# Mutating a minibinder against an Asp23/Gls24 family protein

The target was an Asp23/Gls24 family envelope stress response protein from Chloroflexota.

Target sequence: MEEQHPIPGKVTIESEVLETIAGLTAQGVPGVARMAQKTDVERFLGLGSRSVQVRVSEGRVGIDLHVMAEPGISLLRLGRDIQKHVTQAIQQTIGMPVEVVNVYIEDVIFPSSAGEQLAG

Starting binder sequence: SLALAFRILAELYRHFRRRRNRGGPISPAEFRVLKRLMAVVFGEALGLSVDDLESPDELFDFYDRHQEALEAAVRRRAQ

All structures here were predicted, and every verdict on binding was computed from them rather than measured.

## Step 1: R7->M and R18->Y

The first step paired two mutations in the binder's first helix, R7->M and R18->Y. R7 rested against target L24, while R18 had no consistent partner on the target.

The pair ranked far worse than the starting design, which remained the current lead. The mutant could not be placed on the target with confidence, leaving no contacts to interpret and no way to divide the blame.

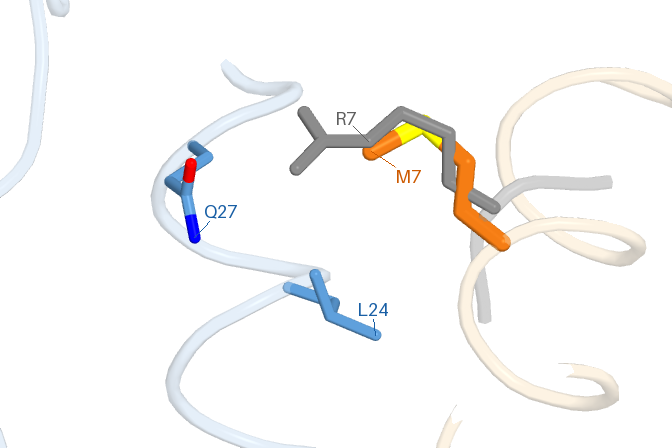
R7->M beside target L24 and Q27, with the old side chain in gray, the new one in orange and target residues in blue. The close-ups each come from a single predicted structure, whose polar contacts are dashed; the text goes by what most predictions agree on, which may be fewer bonds.

## Step 2: R7->K

R7->K exchanged the arginine lying on target L24 for another positively charged residue.

The mutation was predicted to be harmless but no improvement, so it was not kept. K7 only grazed L24, which suggested that close packing there mattered little.

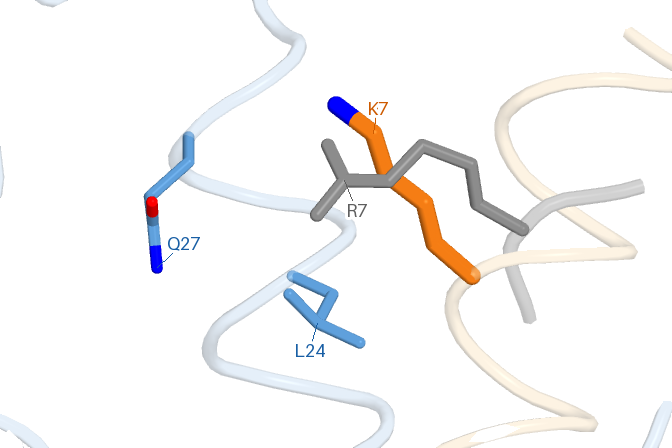
R7->K near target L24 and Q27.

## Step 3: R7->K and R32->Q

R7->K, at the contact with target L24, was next combined with R32->Q in the second helix, where R32 made no lasting contact with the target.

This design ranked better and became the current lead, carrying both mutations forward. K7 packed against L24, and Q32 found no steady partner. Since R7->K alone had been neutral, R32->Q apparently made the difference, by itself or together with K7. The contacts did not reveal how.

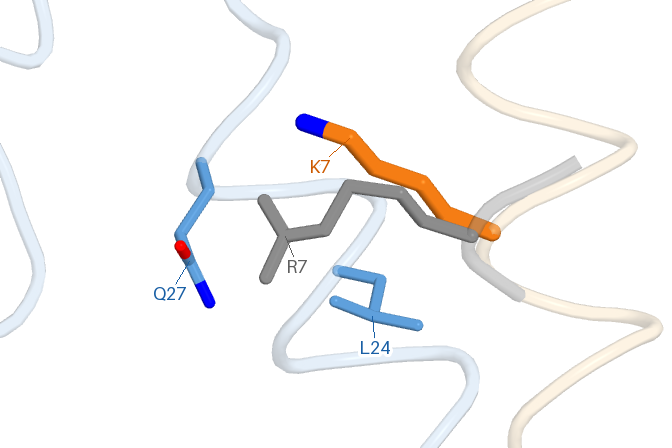
The R7->K half of the pair, with target L24 and Q27.

## Step 4: R36->H

In the current lead, R36 on the second helix hydrogen-bonded to the backbone of target Q92 and T93. R36->H replaced it with a shorter side chain ending in a ring.

The change was computed to be unfavorable, and R36 stayed. H36 merely brushed those two residues and formed neither bond, perhaps because its stiff ring could not follow arginine's path to the backbone.

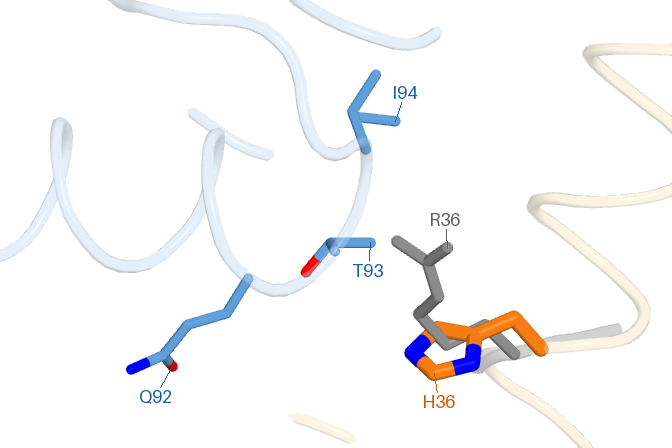
R36->H alongside target Q92, T93 and I94.

## Step 5: L4->Y

L4, near the start of the first helix, made a hydrophobic contact with target L24. L4->Y introduced an aromatic ring tipped with a hydroxyl.

It was predicted to be highly damaging and was dropped. Y4 left L24 for target T25, where it packed and formed a hydrogen bond. That bond probably could not make up for the cost of fitting in a larger, more polar side chain.

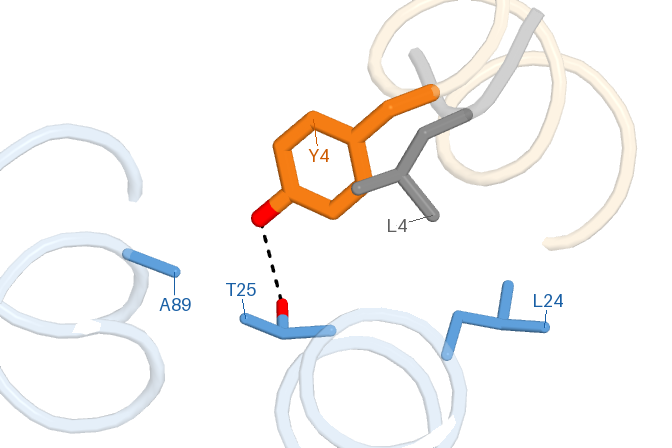
L4->Y with target L24, T25 and A89.

## Step 6: H15->Y

H15->Y enlarged a first-helix residue that both lay against target E16 and hydrogen-bonded to it.

The ranking hardly moved, so the current lead stood. Y15 lost the bond but touched target V17 as well as E16, and binder R36 gained packing on target T93. Either the bond was worth little or the extra packing offset its loss.

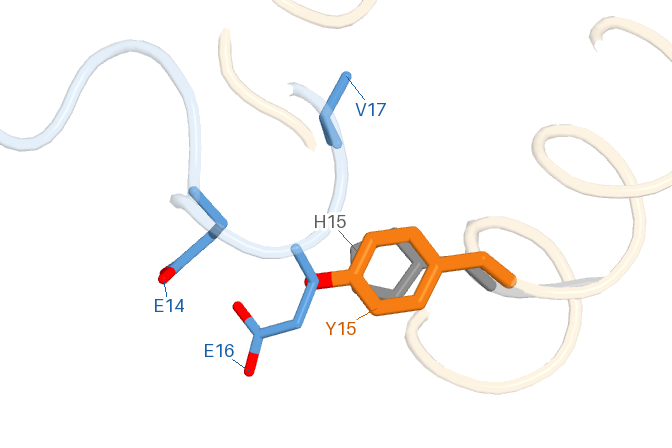
H15->Y facing target E14, E16 and V17.

## Step 7: H15->I

H15->I replaced the same histidine, bonded to target E16, with a branched, nonpolar side chain.

Predicted to be advantageous, it joined K7 and Q32 in the current lead. I15 packed against E16 without a hydrogen bond, while binder E11 shifted from target L24 to T20. Isoleucine may have fitted the nonpolar stem of the glutamate more neatly than either ring had.

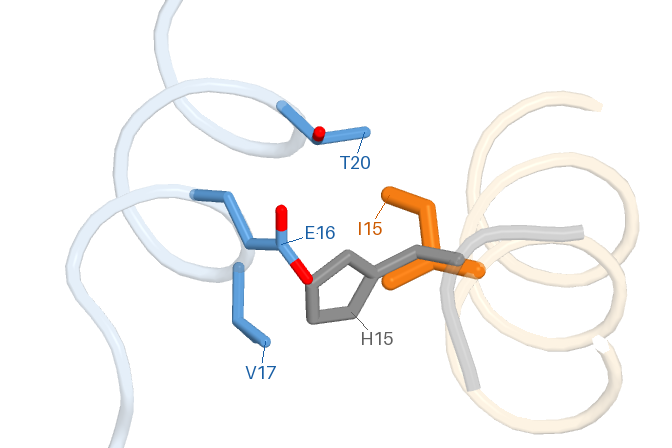
H15->I next to target E16, V17 and T20.

## Step 8: I8->Q

I8 was another first-helix residue leaning on target L24. I8->Q gave the position a longer side chain with a polar tip.

The mutation was predicted to be tolerated, with no clear gain, and I8 was retained. Q8 packed against target I21 and L24 and hydrogen-bonded to T25. Binder E11 also picked up target L24, and binder L37 reached target T93. The cost of taking an amide out of water may have cancelled these additions.

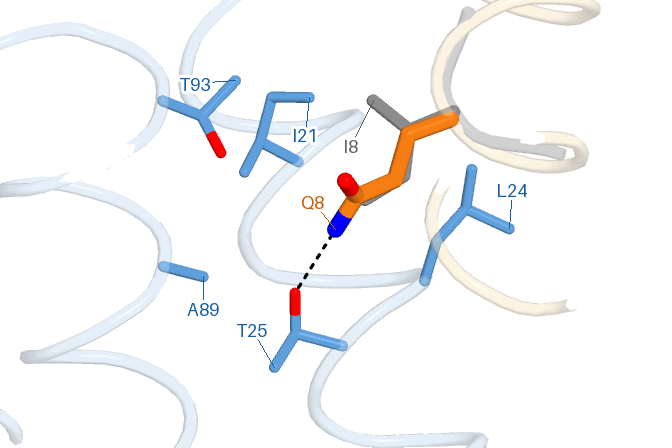
I8->Q among target I21, L24, T25, A89 and T93.

## Step 9: E30->L

E30, in the second helix, lay against target I13 and hydrogen-bonded to the backbone of target E14. E30->L traded its carboxylate for a hydrocarbon branch.

The result ranked far worse and was set aside. L30 still touched I13 but could not bond to E14, and binder S27 also lost its bond to the backbone of target T12. The glutamate likely anchored this whole stretch of target loop.

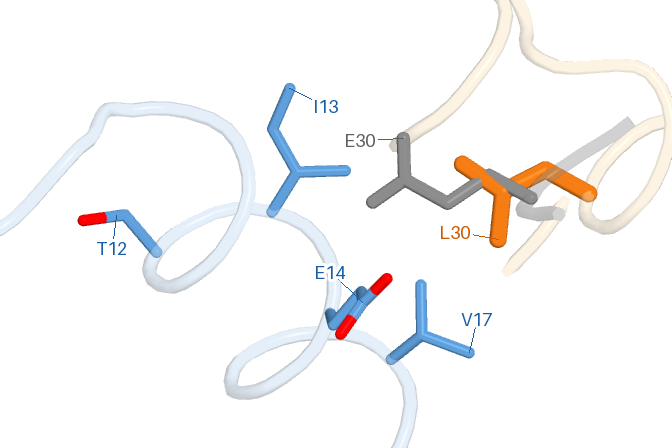
E30->L with target T12, I13, E14 and V17.

## Step 10: I15->W

I15->W put the largest side chain in place of the isoleucine resting on target E16.

This was computed to be strongly unfavorable, so I15 remained. W15 spread across target E14, E16 and V17. Binder R19 exchanged its packing on E14 for a salt bridge, and binder E11 regained target L24. Given that tyrosine had been tolerated here, tryptophan may have exceeded the available room.

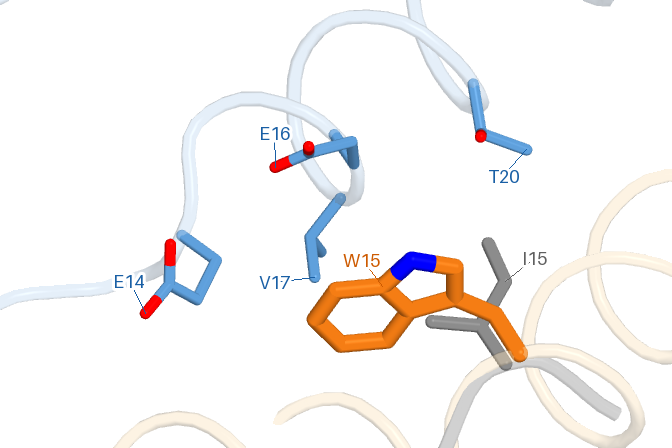
I15->W opposite target E14, E16, V17 and T20.

## Step 11: I26->V

I26 sat in the loop between the binder's first two helices, with no regular target contact. I26->V shortened it by one carbon.

The variant ranked about level with the current lead and was not adopted. V26 likewise stayed out of the interface, which probably explained the indifference. A salt bridge appeared between binder R19 and target E14 without evident benefit.

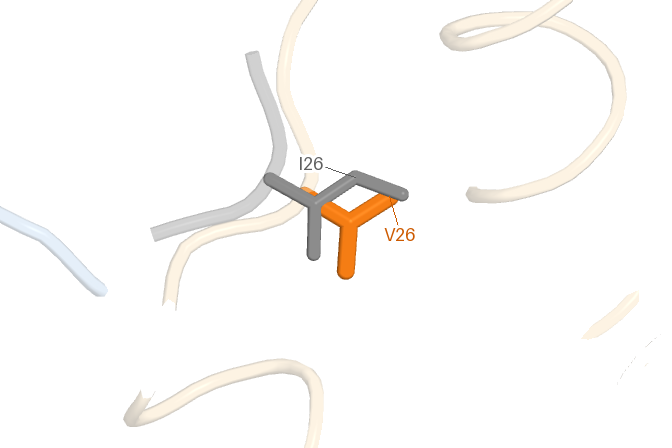
I26->V, with no target residue near enough to draw.

## Step 12: L4->V and I8->K

L4->V and I8->K changed neighbors on one face of the first helix. L4 had been touching target L24 and T25, and I8 shared L24.

Together they were predicted to be very harmful, and neither was kept. No reliable binding arrangement emerged. Shortening one hydrophobic residue while charging the other plausibly disrupted the patch around L24, though either mutation alone could have been responsible.

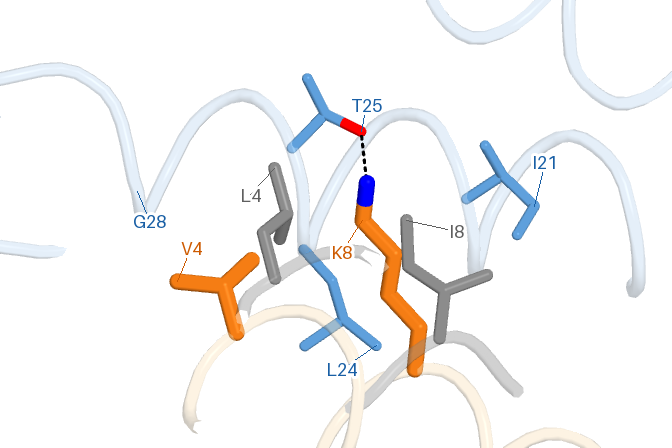
L4->V and I8->K near target I21, L24, T25 and G28.

## Step 13: L12->F

From the middle of the first helix, L12 nestled against target V17, T20 and I21. L12->F kept the position hydrophobic but made it aromatic.

The design ranked far worse than the current lead, which kept L12. Its placement on the target was too uncertain to read contacts from. A reasonable inference was that the site fitted leucine closely and could not accept a broad, rigid ring.

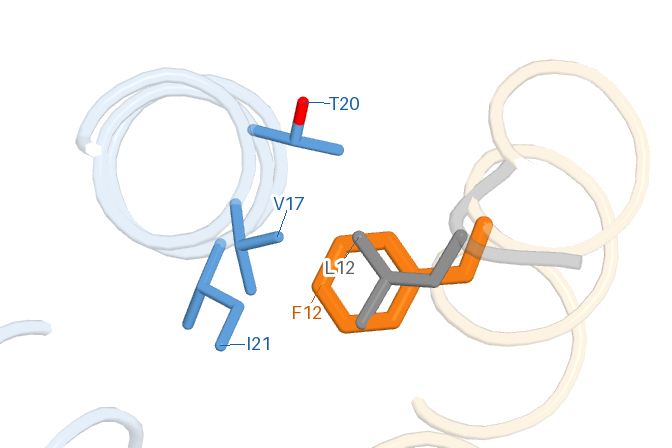
L12->F with target V17, T20 and I21.

## Step 14: R36->Q

R36->Q put a neutral amide in place of the arginine, which now hydrogen-bonded to the backbone of target T93.

The swap was predicted to be harmless, though it earned no place in the current lead. Q36 lost the bond and only skimmed T93. That bond therefore looked dispensable, and histidine's trouble in step 4 may have come from its shape, or from the earlier design's additional bond to target Q92 being lost.

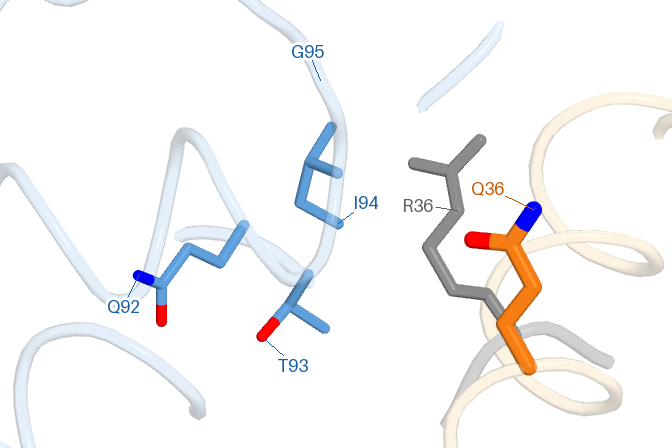
R36->Q beside target Q92, T93, I94 and G95.

## Step 15: A29->G

A29, early in the second helix, was tucked against target T12 and I13. A29->G removed its methyl group.

Glycine ranked worse, and alanine stayed. G29 kept only a faint contact with I13. Lost packing was the likely cause, possibly compounded by glycine's tendency to loosen helices.

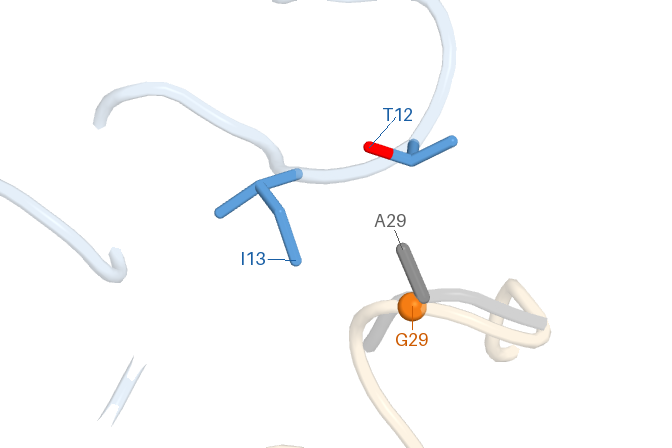
A29->G next to target T12 and I13.

## Step 16: S27->D

Binder loop residue S27 touched target T12 and hydrogen-bonded to its backbone. S27->D substituted a carboxylate for the hydroxyl.

The mutation was predicted to be severely damaging and was discarded. D27 still touched T12 but lost the bond, and a new salt bridge between binder R18 and target E16 did not compensate. Serine can donate a hydrogen bond whereas charged aspartate cannot, which may have been decisive.

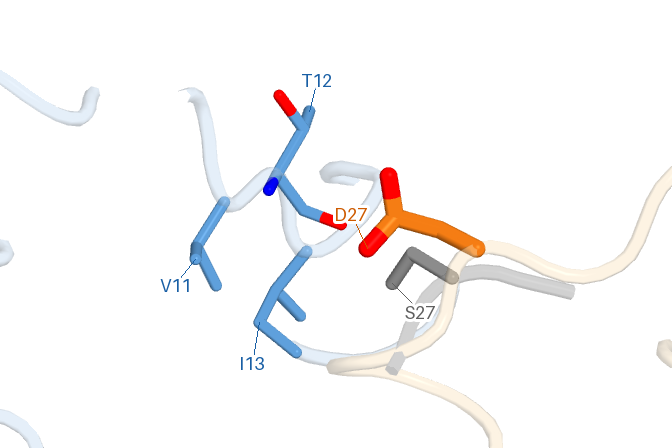
S27->D along target V11, T12 and I13.

## Step 17: K7->I

K7->I removed the charge from the first-helix lysine that lay on target L24.

The ranking was essentially unchanged, and the current lead kept K7. I7 packed against L24 too, while binder E11 gained contact with that leucine and binder L4 lost it. Position 7 seemed not to need a positive charge, which cast some suspicion on R18->Y in step 1, although neither mutation from that step was tried alone.

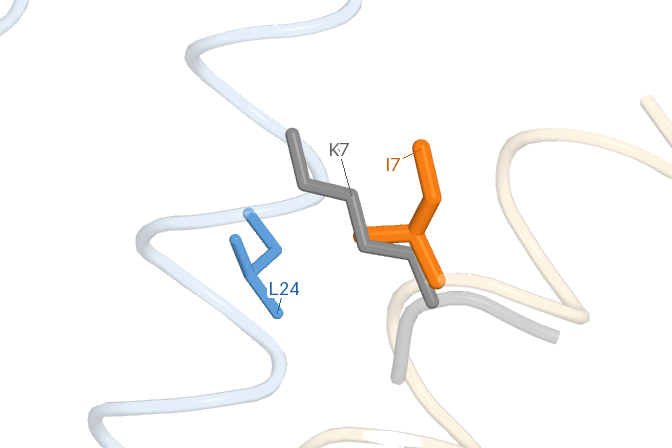
K7->I against target L24.

## The final design

The best design was the one from step 7, carrying R7->K, H15->I and R32->Q. It ranked far better than the start, and its interface was predicted with confidence.

Final binder sequence: SLALAFKILAELYRIFRRRRNRGGPISPAEFQVLKRLMAVVFGEALGLSVDDLESPDELFDFYDRHQEALEAAVRRRAQ

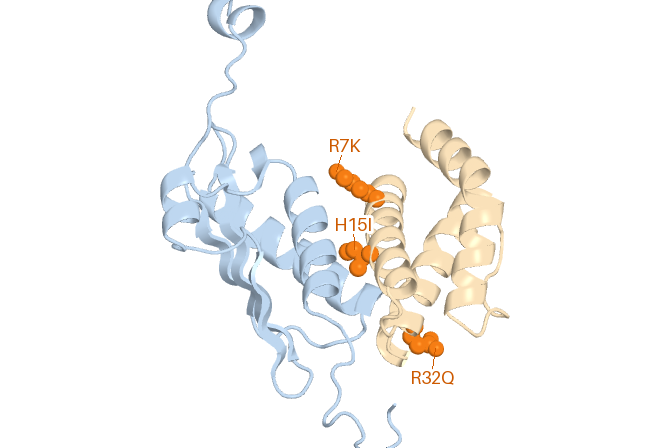
The whole final complex, with the target in pale blue, the binder in pale orange and side chains that differ from the start as orange spheres.

## What this target wanted

Along the target helix from V17 to T25, the predictions favored medium-sized aliphatic side chains: binder L12 against target V17, T20 and I21, and binder L4 and I8 around target L24. Aromatic replacements at 4 or 12 fared very poorly, as did valine at 4 combined with lysine at 8, although glutamine at 8 was tolerated. At binder position 15, over target E16, isoleucine ranked above histidine and tyrosine, and far above tryptophan.

At the target loop from T12 to E14, the predictions favored hydrogen bonds to the backbone, made by a small hydroxyl at binder S27 and a carboxylate at E30, with the methyl of A29 packed between them. Binder F16, R19 and V33 also touched the target, at V17, E14 and I94 respectively, but were never varied.

Other binder positions were more forgiving. Position 7 accepted arginine, lysine or isoleucine, and position 36 accepted arginine or glutamine, though not histidine. Glutamine at 32 was favored alongside K7 for reasons the contacts left unclear. Overall, the predictions favored preserving the close aliphatic fit and both bonds to the target loop, and avoiding mutations that added bulk or new contacts at their expense.